Client: The target is a KorA-like protein from Pseudomonadota: MTKRDFEAAVKRLQISERGIDMARRVLVGGEAQSLVATDYGVTLGAVTHQVSRVWRTYVDALEVPPDHERVSAVLPKDKAEIVRTWERDSRRNR
The starting antibody Fv, with heavy (HC) and light (LC) chains each numbered sequentially, is: VH: QVQLVQSGAEVKKPGASVKVSCKASGYTLTSRNLHWVRQAPGQGLEWMGWIDLKDGETNYTQMFQGRVTMTRDTSISTAYMEVSRLRSDDTAVYYCARFPVDDDDDDTTDVWGKGTTVTVSS VL: QSALTQPPSASGSPGQSVTISCTGTSSDVERYYEVSWYQQHPGKAPKLMIYEDSKRPSGVPDRFSGSKSGNTASLTVSGLQAEDEADYYCSSLASKGKAVFGGGTKLTVL

A model of the two together, with the target as the first chain:
């Protein structure tokens, strides 16, 4: 996620400065959620919660064609490659 | 504890402007967005807009675009909302509000001012 | 602006459960995210009862519950008490970062 997209998403949320900082480190900085949780002295679930709120807001701000639906998944690498192929084909056939 | 203390009631004539203040008491405001909501006599709640207290960015409902200005002065923990070109249908109670933020171990509640009654009459 | 649609009134007897609906009228262009519910007694500022669809702030009794399915949110008040007689508003953020309130529901305890 770019810095610009991140900042736009957080302005649409009622979220604390700590929640913003945790989500930024993960979504813009690419840091592991467990490391961020340790550094802030919070649970992994607290980090996951704020990251998910920001991500959902970002994704829902993107336009979705009427016959399409957004999905999010953590997958094995071979399945993730298949999903990337489906997404690419969907964009070409719009 | 955080309280939002609003300025007192105002009586205005059509065409005038009104500026309502909202001062945080107790702690520095912890959420970025402060909301302004109005309620005409006997009517429902109507959202007017928010101001991001950190950078001053605003987002107004379409009905108030061009007539409302929201500002803040962080040095005195005070936000302001101004409505220009007042009409009789702008008669309402105007609230400032902070909506809750959820940090896993924090006690999370909303905070509302008591409201500022603005009466617009000829 | 198109608001969240609530029934204008609801009623129940002490000890019963009442559910208040909140339905978005948005098209594919506008979406409503996290839903909150506010209680308002006459002459007072609103008070948050539910946020993030189903979460209760500290101090709100667990007989207040919220849910959301599709474009409809619901507030359920179980074990109805006399002090629950108030106006109830749903609220949400739309996809453009603007908030909206429903028209409100007057809950009467019979």
């Amino acid at each position: 996620m770019t810095k610009r997209d991140f900042e736009a998403a957080v302005k649409r949320l009622q979220i604390s400065e700590r929640g913003i900082d945790m989500a930024r480190r993960v979504l813009v900085g690419g840091e592991a959620q467990s490391l961020v949780a340790t550094d802030y002295g919070v649970t992994l679930g607290a980090v996951t919660h704020q990251v998910s709120r920001v991500w959902r807001t970002y994704v829902d701000a993107l336009e979705v064609p009427p016959d399409h639906e957004r999905v999010s998944a953590v997958l094995p690498k071979d399945k993730a490659e298949i999903v990337r192929t489906w997404e690419r084909d969907s964009r070409r056939n719009r | 504890q955080v309280q939002l203390v609003q300025s007192g009631a105002e009586v205005k004539k059509p065409g005038a402007s009104v500026k309502v203040s909202c001062k945080a008491s107790g702690y520095t405001l912890t959420s970025r967005n402060l909301h302004w909501v109005r309620q005409a006599p006997g009517q429902g709640l109507e959202w007017m807009g928010w101001i991001d207290l950190k950078d001053g960015e605003t987002n107004y409902t379409q009905m108030f675009q061009g007539r409302v200005t929201m500002t803040r002065d962080t040095s005195i923990s005070t936000a302001y909302m101004e409505v220009s070109r007042l009409r009789s249908d702008d008669t309402a109670v105007y609230y400032c509000a902070r909506f809750p933020v959820d940090d896993d171990d924090d006690d999370t509640t909303d905070v509302w001012g008591k409201g500022t009654t603005v009466t617009v009459s000829s | 602006q198109s608001a969240l649609t609530q029934p204008p009134s609801a009623s129940g007897s002490p000890g019963q459960s009442v559910t208040i609906s909140c339905t978005g009228t948005s098209s594919d262009v506008e979406r409503y995210y996290e839903v909150s519910w506010y209680q308002q007694h006459p002459g007072k500022a609103p008070k948050l009862m539910i946020y993030e669809d189903s979460k209760r702030p500290s101090g709100v009794p667990d007989r207040f519950s919220g849910s959301k399915s599709g474009n409809t949110a619901s507030l359920t008040v179980s074990g109805l008490q006399a002090e629950d007689e108030a106006d109830y508003y749903c609220s949400s953020l739309a996809s453009k970062g603007k908030a909206v309130f429903g028209g409100g529901t007057k809950l009467t305890v019979l």

Consultant: Every structure and outcome here comes from computed predictions, not from measurements of binding.

Client: The first step changes HC R to F at position 32 and D to G at position 55. How does it fare?

Consultant: The pair is predicted to be damaging. It removes charges from CDR-H1 and CDR-H2, but neither design docks reliably, so contacts cannot explain why.

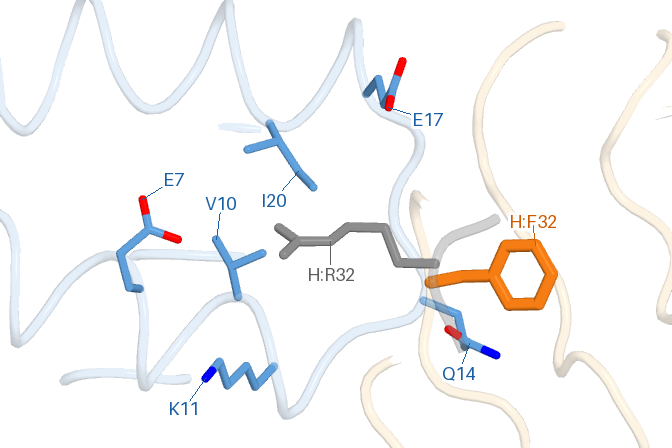
HC R to F at position 32 near target E7, K11 and E17, with the old side chain gray, the new orange and target residues blue. Each close-up shows one of several predicted models, with close polar atoms joined by dashes; only those that persist from model to model count as bonds in the text.

Client: What about HC D to E at position 55 alone?

Consultant: The calculation disfavors it. The acid grows longer, again with no trustworthy pose to interpret.

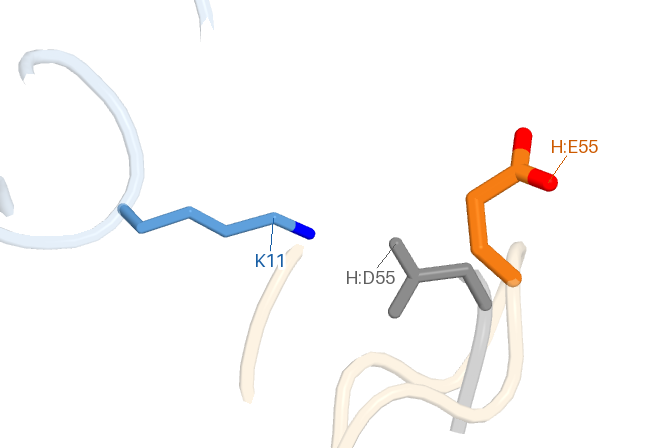
HC D to E at position 55, with target K11.

Client: And HC D to V at position 55, P to T at position 100 and D to F at position 102, with LC K to I at position 96?

Consultant: These are predicted to be tolerated, without gain. The more hydrophobic loops still find no clear placement, and the starting design remains the incumbent.

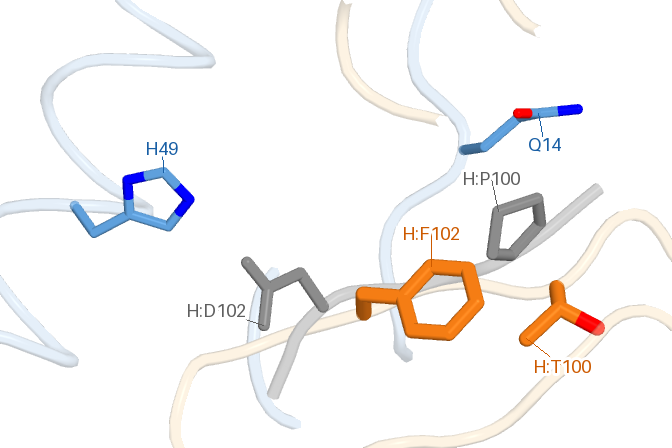
HC D to F at position 102 and P to T at position 100, with target Q14 and H49.

Client: What does LC A to S at position 94 do?

Consultant: It is predicted to be advantageous and becomes the incumbent. A credible pose emerges, although this CDR-L3 serine only grazes target R12. Its hydroxyl may influence the loop's shape; so faint a contact explains little.

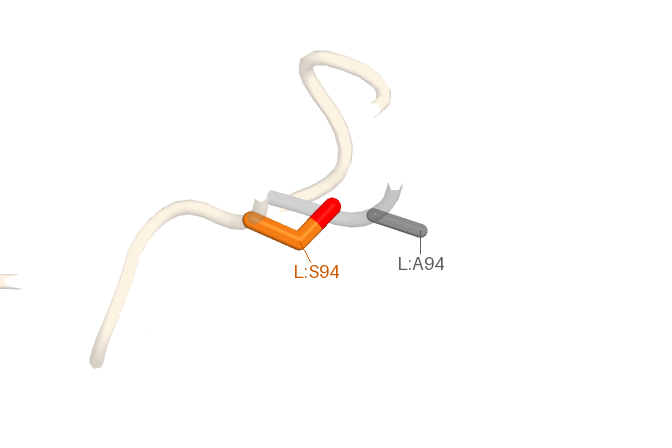
LC A to S at position 94, with no target residue close enough to show.

Client: From there, LC Y to N at position 33?

Consultant: The replacement is predicted to be tolerated but no better, so the incumbent stays. In CDR-L1, the tyrosine lies against target R56 and D60 and hydrogen-bonds to D60; asparagine makes no lasting contact. The pose shifts: HC P100 takes over from HC V101 against target Q14 and I15, LC E34 loses its salt bridge to target R56, and HC K54 approaches the similarly charged target R24. The new packing may offset the losses.

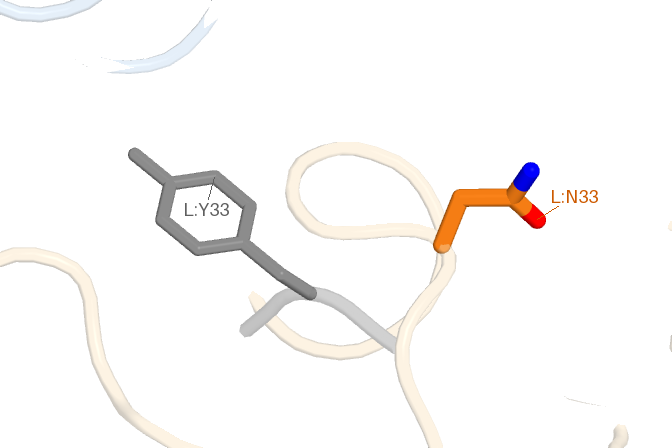
LC Y to N at position 33, with the old binder superimposed on the new pose and no target residue near enough to draw.

Client: Suppose LC takes Y to W at position 33, and HC takes E to Y at position 57?

Consultant: That is strongly disfavored by the calculation. HC E57 in CDR-H2 forms a salt bridge with target K11, which tyrosine cannot, and tryptophan lacks the hydroxyl of LC Y33. Either might explain why the pose becomes uncertain.

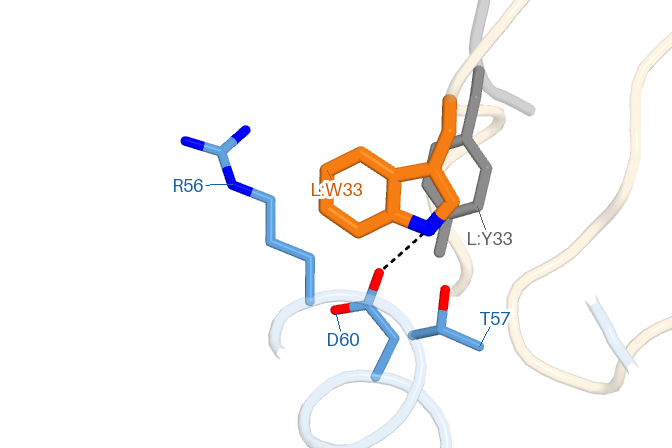
LC Y to W at position 33, with target R56, T57 and D60.

Client: How about HC R to T at position 32 and P to E at position 100, plus LC R to L at position 31 and E to A at position 34?

Consultant: This step is predicted to be severely damaging, leaving no dependable pose. It removes the salt bridges from HC R32 to target E7, LC R31 to target D60 and LC E34 to target R56, while HC P100 only brushes target Q14. Lost charge pairing is plausible, but no single replacement can be blamed.

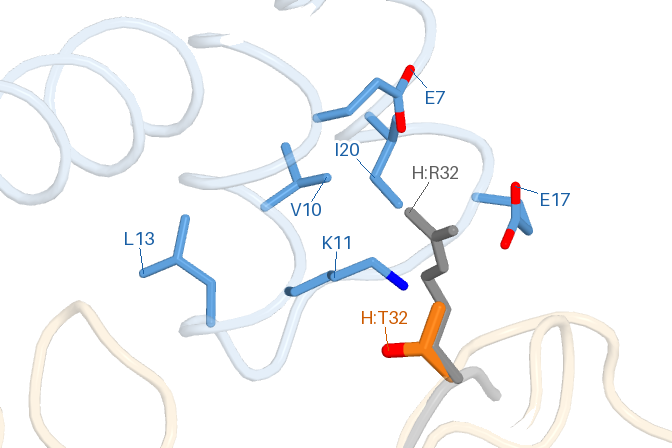
HC R to T at position 32, overlaid on the earlier pose, with target E7, K11 and E17.

Client: And just LC R to N at position 31?

Consultant: It is disfavored, and the docking becomes unreliable. The arginine rests against target D60 and pairs with its charge. Asparagine is shorter and neutral, suggesting that reach, charge or both matter here.

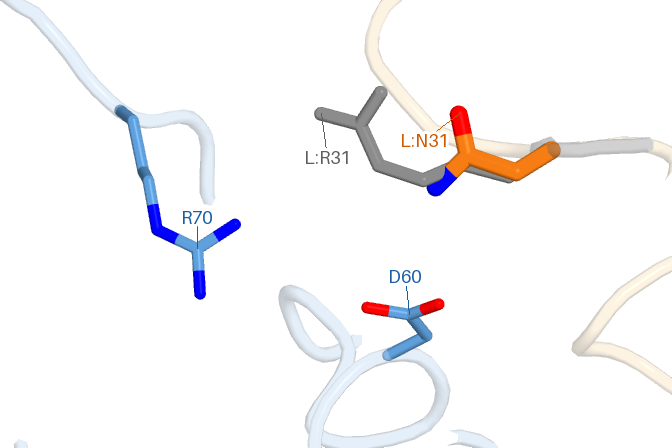
LC R to N at position 31, with target D60 and R70.

Client: What happens with HC H to L at position 35?

Consultant: The calculation strongly disfavors it. This CDR-H1 histidine has no consistent target contact, so contacts do not explain the lost pose. It may support the surrounding loops.

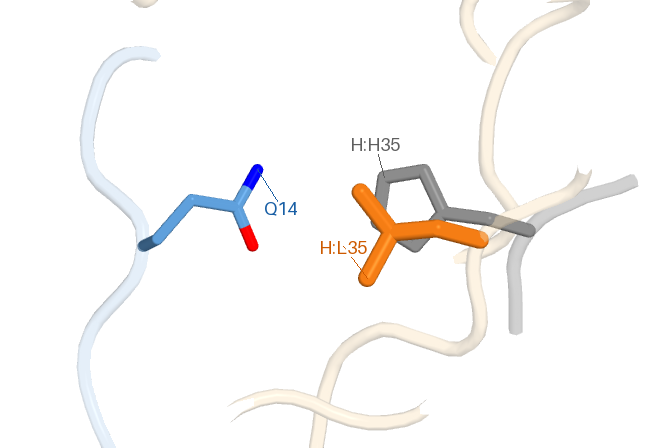
HC H to L at position 35, with target Q14.

Client: Consider HC R to K at position 32 with LC E to Y at position 34.

Consultant: Together they are predicted to be very damaging, with no settled pose. Lysine keeps the charge facing target E7 but alters its reach and geometry, while tyrosine removes the acid paired with target R56. Their effects cannot be separated.

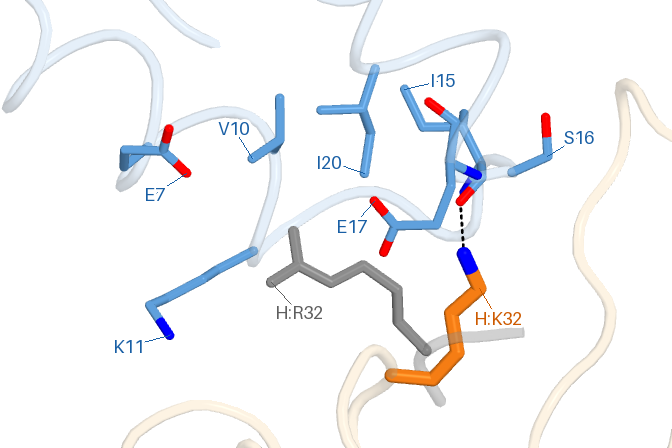
HC R to K at position 32, with target E7, K11 and E17.

Client: What of LC E to D at position 34 and L to F at position 93?

Consultant: They are heavily disfavored, and no convincing pose remains. Aspartate may be too short to reach target R56. In CDR-L3, leucine sits against target L13 and Q14, where a rigid ring may fit poorly.

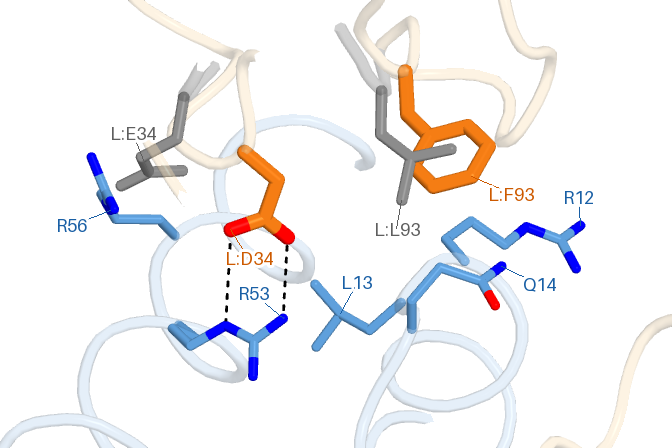
LC L to F at position 93 and E to D at position 34, with target L13, Q14, R53 and R56.

Client: And LC S to D at position 95 with G to D at position 97?

Consultant: This pair is predicted to be highly damaging, leaving the placement unclear. The serine lies against target D60, which could repel an aspartate. The glycine only skims target R12, but its flexibility may matter.

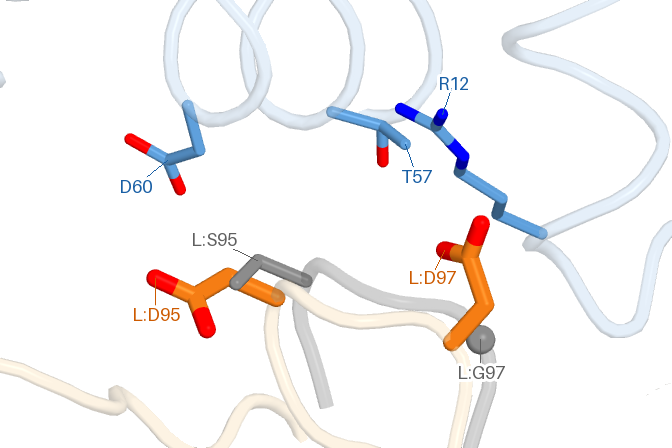
LC S to D at position 95 and G to D at position 97, overlaid on the earlier pose, with target R12, T57 and D60.

Client: Next, HC E to D at position 57 and T to G at position 109, with LC L to V at position 93 and S to D at position 94?

Consultant: The calculation disfavors the set and yields no reliable pose. It shortens the side chains meeting target K11, L13 and Q14 and replaces the helpful LC S94; HC T109 has no stable target contact. The cause remains unresolved.

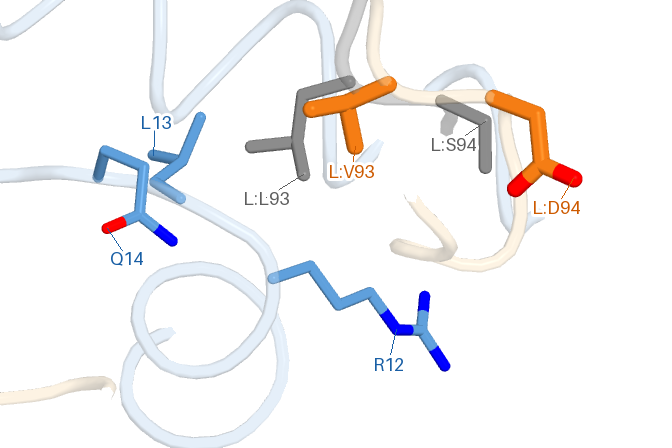
LC L to V at position 93 and S to D at position 94, overlaid on the earlier pose, with target R12, L13 and Q14.

Client: What about HC E to D at position 57 and P to A at position 100, with LC V to G at position 29 and Y to N at position 33?

Consultant: This combination is favored and becomes the incumbent. HC D57 keeps the salt bridge to target K11 but loses the packing. The pose shifts, and in CDR-H3, HC A100 settles against target Q14 and I15 in place of HC V101, whereas the proline only brushes Q14. HC D102 now hydrogen-bonds to target S16 and the backbone of target R18, also packing against R18.

LC N33 gives up the tyrosine's contacts, and LC position 29 has no steady contact either way. A better-seated CDR-H3 may explain the gain, though no replacement earns sole credit.

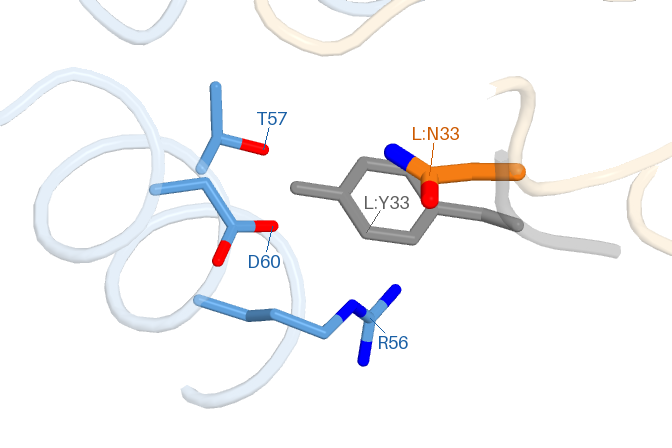
LC Y to N at position 33, with target R56, T57 and D60.

Client: Then HC D to G at position 106?

Consultant: It is predicted to be advantageous and is carried forward. Glycine keeps the backbone hydrogen bond to target R18 but loses the packing there, and LC E34 loses its salt bridge to target R56. These losses do not explain a gain; perhaps the acid-rich CDR-H3 benefits from flexibility or less internal repulsion.

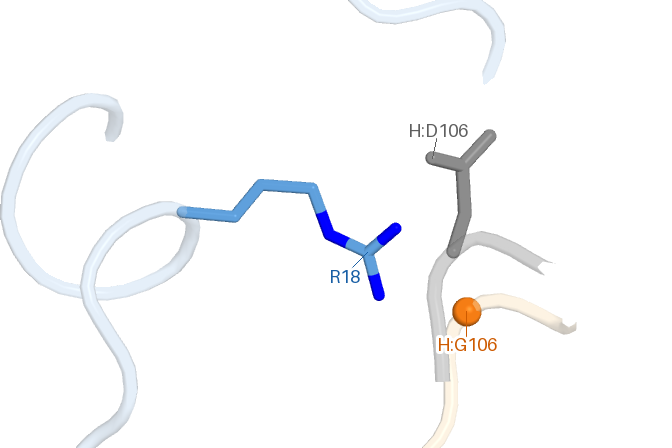
HC D to G at position 106, with target R18.

Client: And HC D to K at position 107 with LC L to M at position 93?

Consultant: The calculation favors the pair, and both join the incumbent. HC position 107 only grazes target R18 with either charge. Methionine extends the leucine's packing from target L13 to R12 and Q14 as well. LC N33 gains a hydrogen bond to the target R12 backbone and LC E52 to target Q50, while LC K55 loses its bond to target H49. Flexible methionine may fit better, but the charge reversal could also contribute.

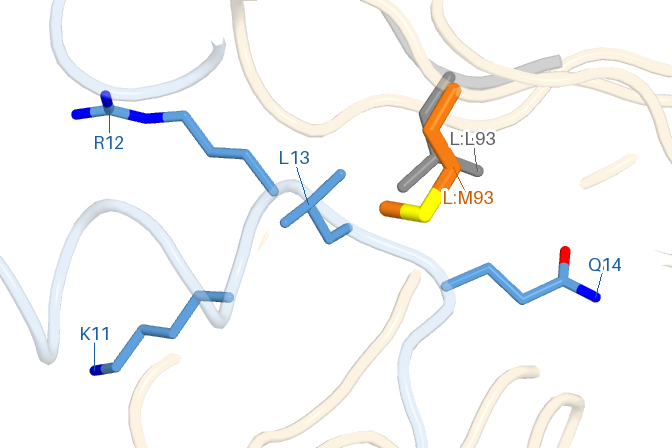
LC L to M at position 93, with target K11, R12, L13 and Q14.

Client: Which design is best overall?

Consultant: This last incumbent, strongly favored over the start and with a confidently predicted interface. It carries HC D57, A100, G106 and K107, and LC G29, N33, M93 and S94: VH: QVQLVQSGAEVKKPGASVKVSCKASGYTLTSRNLHWVRQAPGQGLEWMGWIDLKDGDTNYTQMFQGRVTMTRDTSISTAYMEVSRLRSDDTAVYYCARFAVDDDDGKTTDVWGKGTTVTVSS VL: QSALTQPPSASGSPGQSVTISCTGTSSDGERYNEVSWYQQHPGKAPKLMIYEDSKRPSGVPDRFSGSKSGNTASLTVSGLQAEDEADYYCSSMSSKGKAVFGGGTKLTVL

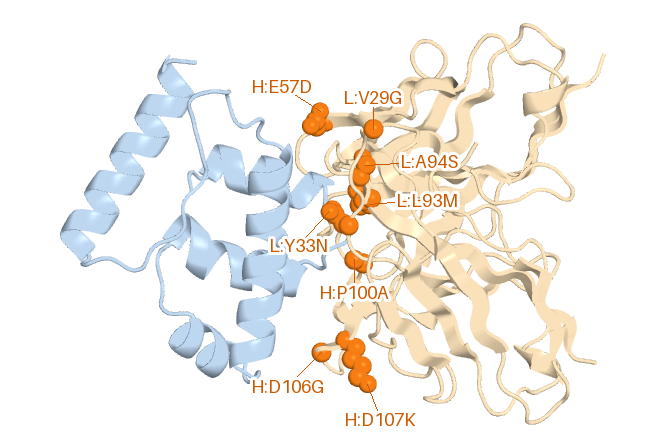
The final complex, with the target pale blue, the binder pale orange and side chains that differ from the start as orange spheres.

Client: So what does this target want from a binder?

Consultant: The predictions favor matched charges around a closely fitted target stretch from R12 to R18. Acids at HC positions 52, 55 and 57 surround target K11, LC E34 and E52 pair with target R53, and HC R32 and LC R31 meet target E7 and D60, respectively. Along that stretch, the favored design uses small HC A100 and flexible, hydrophobic LC M93 for packing, HC F99 against target Q14, and hydrogen bonds from HC D102 and the HC G106 backbone.

The predictions also favor keeping HC H35 and LC S94, despite little direct contact. They argue against replacing LC R31 with a neutral residue and, less certainly because those replacements come in groups, against aromatics at LC positions 34 and 93 or HC position 57, and added acids in CDR-L3.